# Tuning a nanobody against a DUF1249 protein

The target is a DUF1249 domain-containing protein from Gammaproteobacteria, and the sequence shown may be just one domain of it. The binding site combines a helical stretch from R121 to Q136 with nearby strands and loops, which include Y72, F74, R82 and D84 through L87.

Target sequence: MLGSGYRLWHGEAPRSFAGLMAVYESNYRRLLVLAPGLDTLEAAVSRVPGCLDLHLRVLERHRYTTLLHLTYYFDEPGGGLRADPDLTIRVYHDARQAEAVACTRPQRGGGEGCTLAGRWRMNRFLEKWLAYCLAQGHGFPPAARPRRARLAAADPAVP

Starting nanobody: EVQLAESGGGLVEPGGSLRLSCAASGRTDGIMKLGWGRQAPGKQRELVATILGNGKTNYVDSVKGRFTISRDNAKNTVYLQMNSLKPEDTAVYYCNAEIMGGGFPFYDSWGQGTQVTVSS

All structures and outcomes here are model predictions, untested by experiment. Numbering runs sequentially along each chain rather than following an antibody scheme. Each mutant is made from, and compared with, the best design so far, called the parent sequence.

## 1. E98D

Binder E98, in CDR3, forms a salt bridge with target K128 and hydrogen-bonds to and packs against Y132. How does E98D change binding?

Prediction: It boosts binding, and E98D joins the parent sequence. Aspartate keeps the same contacts, so they do not explain the gain. Its shorter side chain may lose less freedom on binding.

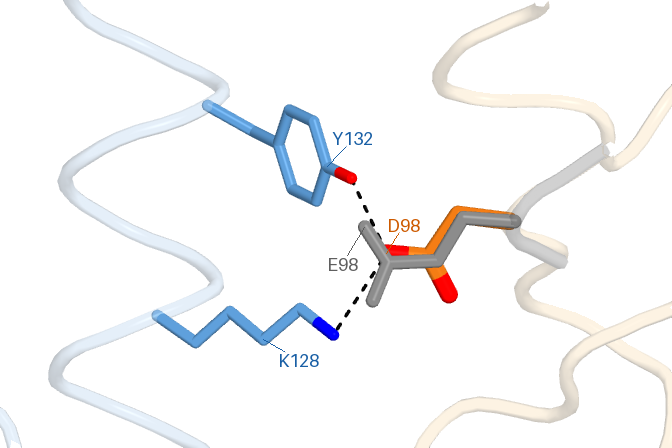
E98D beside target K128 and Y132, with the old side chain gray, the new one orange and target residues blue. Each close-up shows one of several predicted models, with close polar atoms joined by dashes; some don't hold up in repeat predictions, and the text doesn't count them.

## 2. R27D/D98Q

Binder R27, in CDR1, has no steady target contact, while D98 engages target K128 and Y132. Does R27D/D98Q strengthen or weaken binding?

Prediction: It weakens it greatly, and the nanobody docks differently. D27 finds no steady partner, and Q98 only grazes target Y132. Losing the salt bridge is a plausible cause, though the edits are not tested separately.

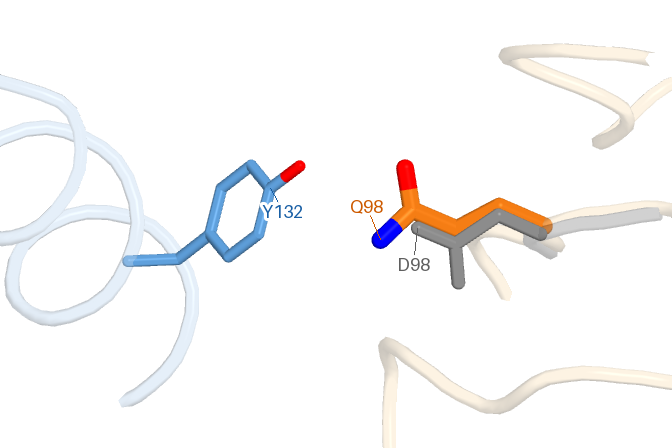
D98Q near target Y132, with the parent binder laid onto the mutant's pose.

## 3. M32Q

Binder M32, in CDR1, rests against target Y72 and Y132. Is M32Q a help, a hindrance or neither?

Prediction: Neither, really, so methionine stays. Glutamine still lies against target Y132 and hydrogen-bonds to Y72 and Q136. Those bonds may just repay the cost of taking a polar group out of water.

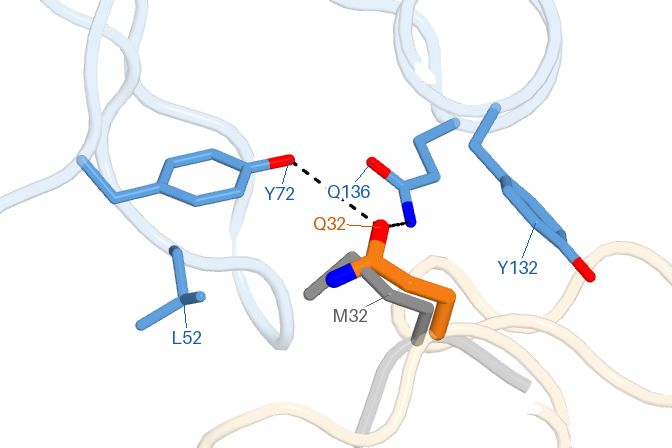
M32Q among target L52, Y72, Y132 and Q136.

## 4. M32W

Would M32W, replacing the flexible binder side chain that touches target Y72 and Y132, tighten or loosen the grip?

Prediction: Loosen it, by a wide margin. No reliable pose emerges, so the new contacts are unknown. Tryptophan may be too bulky for a space that accepts methionine and glutamine.

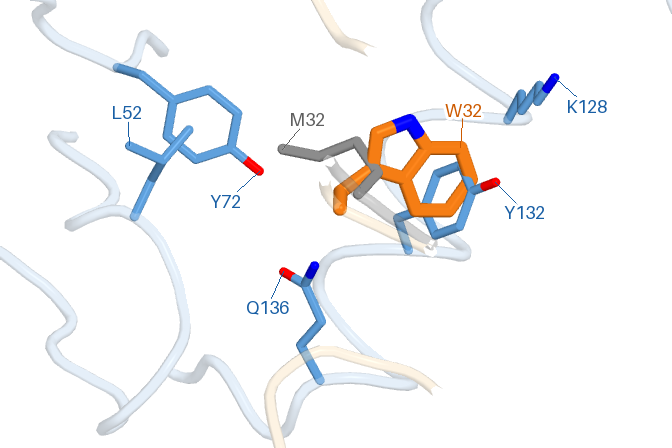
M32W overlaid on the parent's pose, near target L52, Y72, K128, Y132 and Q136.

## 5. G101Y/F106I

In the binder's CDR3, G101 brushes target D84, and F106 packs against F125, K128, W129 and Y132. What is the effect of G101Y/F106I on binding?

Prediction: Strongly negative. Y101 only skims target R82 and D84, and I106 no longer reaches W129. New contacts from binder L52 to target Q136 and from the binder's G103 backbone to target D84 do not compensate. Losing the aromatic ring, glycine's flexibility or both could be responsible.

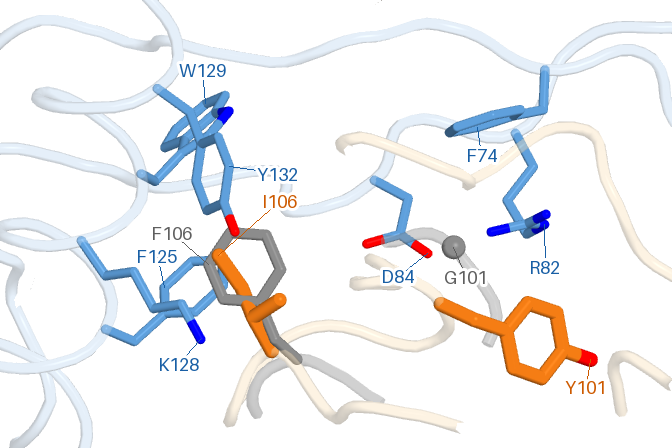
G101Y/F106I with target F74, R82, D84, F125, K128, W129 and Y132.

## 6. M32Y

Binder M32 still sits against target Y72 and Y132. Were the binder to carry M32Y, how would it fare?

Prediction: Likely far worse than the parent sequence, with no dependable pose. Together with the tryptophan result, this suggests that position 32 suits a slender, flexible chain better than a rigid ring.

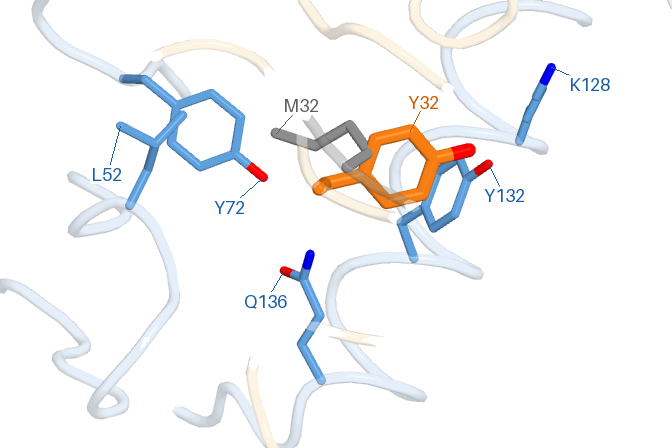
M32Y overlaid on the parent's pose, near target L52, Y72, K128, Y132 and Q136.

## 7. L52M

Binder L52, in CDR2, lies against target Y132 and A135. What does L52M do to binding?

Prediction: It erodes binding sharply. Methionine keeps both contacts and adds target Q136, to which the backbone of binder M32 also gains a hydrogen bond. The contacts do not account for the loss, though leucine's branched shape may fit better.

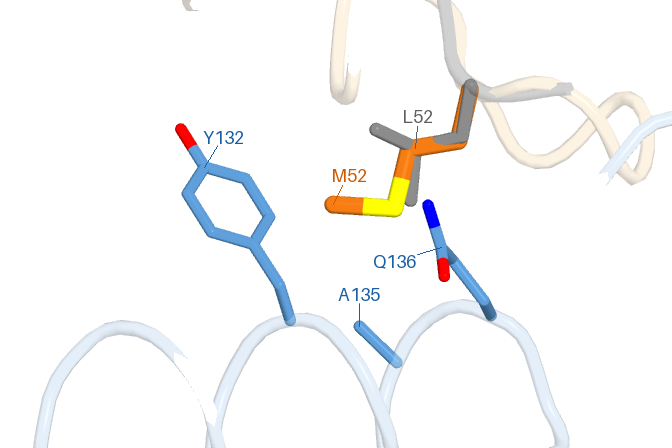
L52M beside target Y132, A135 and Q136.

## 8. N54Y

Binder N54, in CDR2, hydrogen-bonds to the backbone of target A135 and Q136 and leans on Q136. Does N54Y strengthen or weaken binding?

Prediction: It weakens it severely, leaving no trustworthy pose. Asparagine's small amide suits exposed backbone at the end of a helix, and a tyrosine ring probably cannot reproduce that fit.

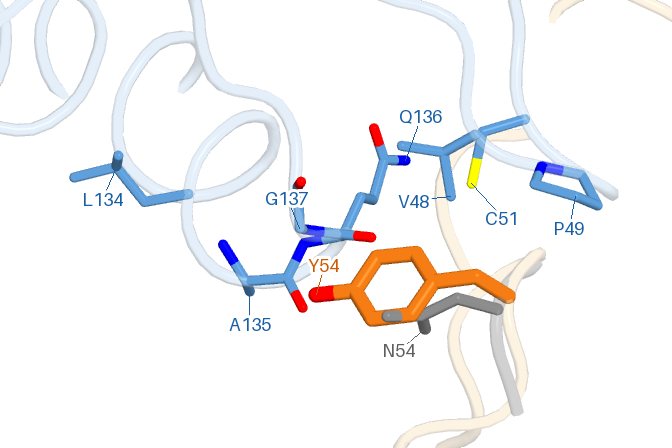
N54Y overlaid on the parent's pose, near target V48, P49, C51 and L134 through G137.

## 9. F104Y/P105Y

In the binder's CDR3, F104 packs against target R121, M122 and F125, while P105 makes only slight contact with F125. Is F104Y/P105Y a help, a hindrance or neither?

Prediction: A help, and both edits enter the parent sequence. Y104 lies against target P85, L87, M122 and F125, and the binder's G103 backbone gains a hydrogen bond to target R121. Y105 still only grazes F125. Removing proline may let the loop settle differently, but neither edit can be credited alone.

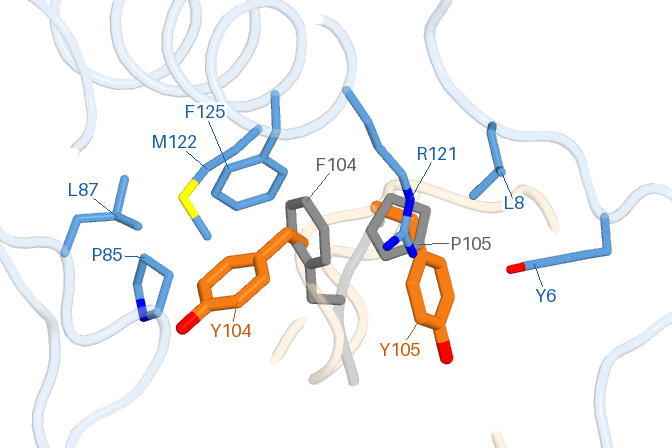
F104Y/P105Y with target Y6, L8, P85, L87, R121, M122 and F125.

## 10. F106M

Binder F106 nestles among target F125, K128, W129 and Y132. Would F106M tighten or loosen the grip?

Prediction: Loosen it. Methionine touches the same residues, so the difference probably lies in packing quality. A flat, rigid ring may suit this aromatic patch better than a flexible chain.

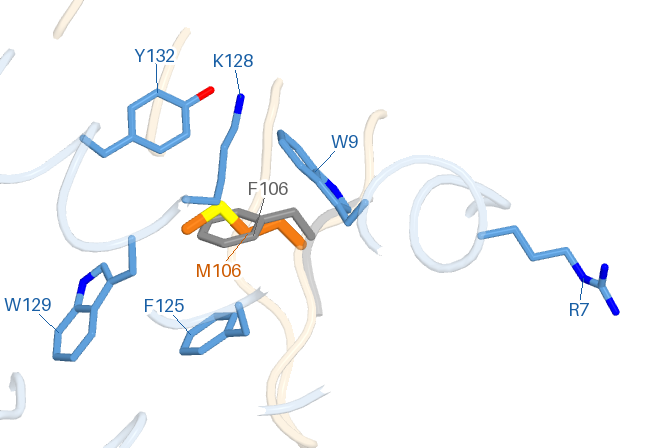
F106M with target R7, W9, F125, K128, W129 and Y132.

## 11. Y104R

Binder Y104 contacts target P85, L87, M122 and F125. What is the effect of Y104R on binding?

Prediction: Neutral, so tyrosine remains. Arginine packs against target L87, M122 and F125 and hydrogen-bonds to the backbone of P85 and D86. The bond from binder G103 to target R121 disappears, so gains and losses may cancel.

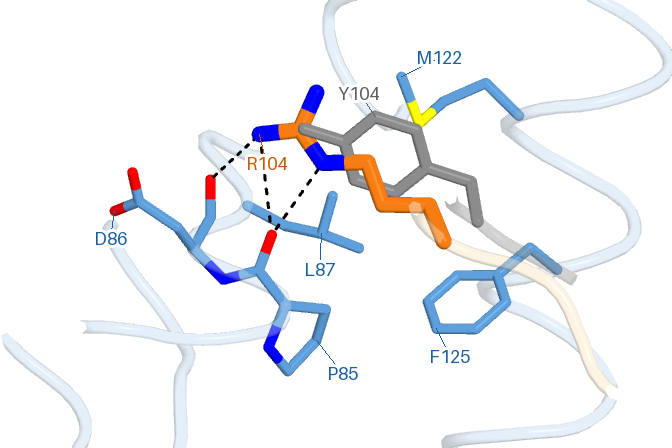
Y104R beside target P85, D86, L87, M122 and F125.

## 12. Y105F

Binder Y105 just brushes target F125. How would a binder carrying Y105F compare?

Prediction: Likely on par with the parent sequence, which is kept. Phenylalanine makes the same glancing contact, suggesting that the hydroxyl contributes little.

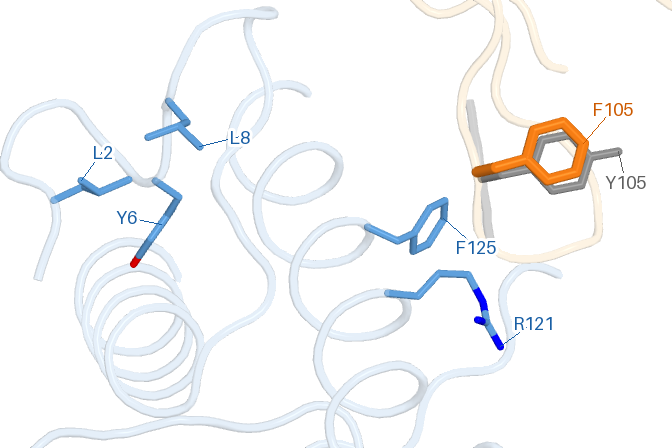
Y105F with target L2, Y6, L8, R121 and F125.

## 13. Y104N

Binder Y104 spans target P85, L87, M122 and F125. How does Y104N change binding?

Prediction: It leaves binding about as is, and the edit is not kept. Asparagine retains only target M122 and F125. Since arginine is also tolerated, neither a ring nor the reach to P85 and L87 seems essential.

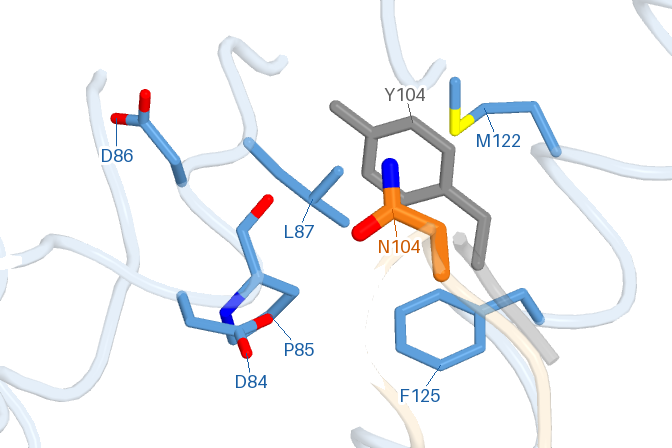
Y104N near target D84 through L87, M122 and F125.

## 14. D29S/D98E

Binder D29, in CDR1, rests on target F74, while D98 pairs with target K128 and hydrogen-bonds to Y132. Does D29S/D98E strengthen or weaken binding?

Prediction: Neither, and the parent sequence stands. S29 still touches target F74, and E98 keeps both polar links while packing against Y132. Either acid appears workable at 98, although D29S could mask a small cost.

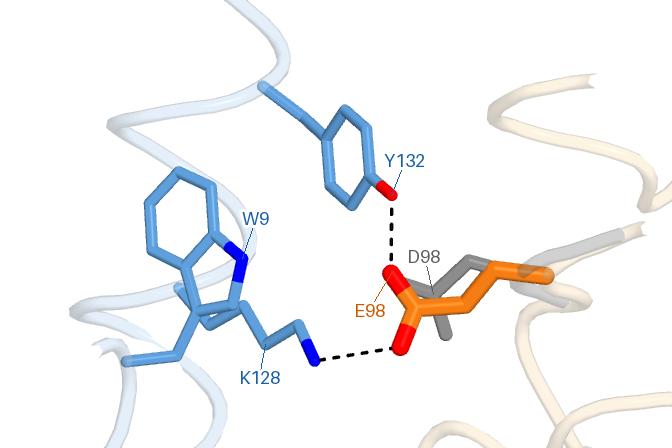
D98E beside target W9, K128 and Y132.

## 15. K33R/G102R

Binder K33, in CDR1, lies against target Y132, and G102, in CDR3, skims target D84. Is K33R/G102R a help, a hindrance or neither?

Prediction: Neither, so these edits are dropped. R33 preserves the contact with target Y132. R102 packs against target R82, where repulsion between like charges may offset the added contact.

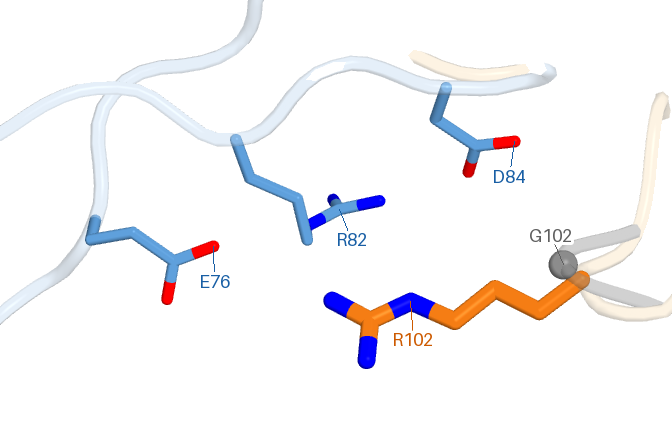
G102R near target E76, R82 and D84.

## The best design

The best design carries E98D/F104Y/P105Y. It is predicted to bind far better than the starting nanobody, with a confidently modelled interface.

Final sequence: EVQLAESGGGLVEPGGSLRLSCAASGRTDGIMKLGWGRQAPGKQRELVATILGNGKTNYVDSVKGRFTISRDNAKNTVYLQMNSLKPEDTAVYYCNADIMGGGYYFYDSWGQGTQVTVSS

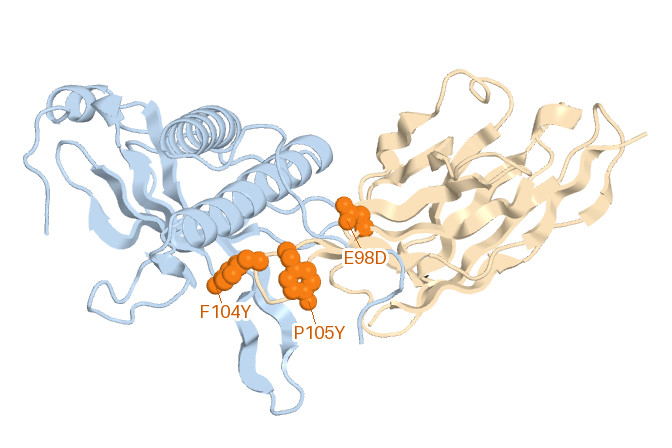
The final complex, with the target pale blue, the binder pale orange and side chains that differ from the start as orange spheres.

## What this target wants

The predictions favor a binder that surrounds target Y132 and covers the neighboring helix face. That means an acid at binder position 98 for target K128, and phenylalanine at 106 for the patch formed by F125, W129 and Y132. In CDR2, they favor leucine at 52 against target Y132 and A135, and asparagine at 54 for the backbone of A135 and Q136.

Binder position 32 suits a slender methionine or glutamine. Binder M100 packs against target Y72, D84, P85 and F125 but is never varied. Tyrosines at binder 104 and 105 are favored as a pair over the original residues, yet 104 also accepts arginine or asparagine, and 105 accepts phenylalanine.

The predictions argue against large rings at binder 32 or 54, methionine at 52 or 106, and the combinations R27D/D98Q and G101Y/F106I. Extra contacts alone do not ensure better predicted binding.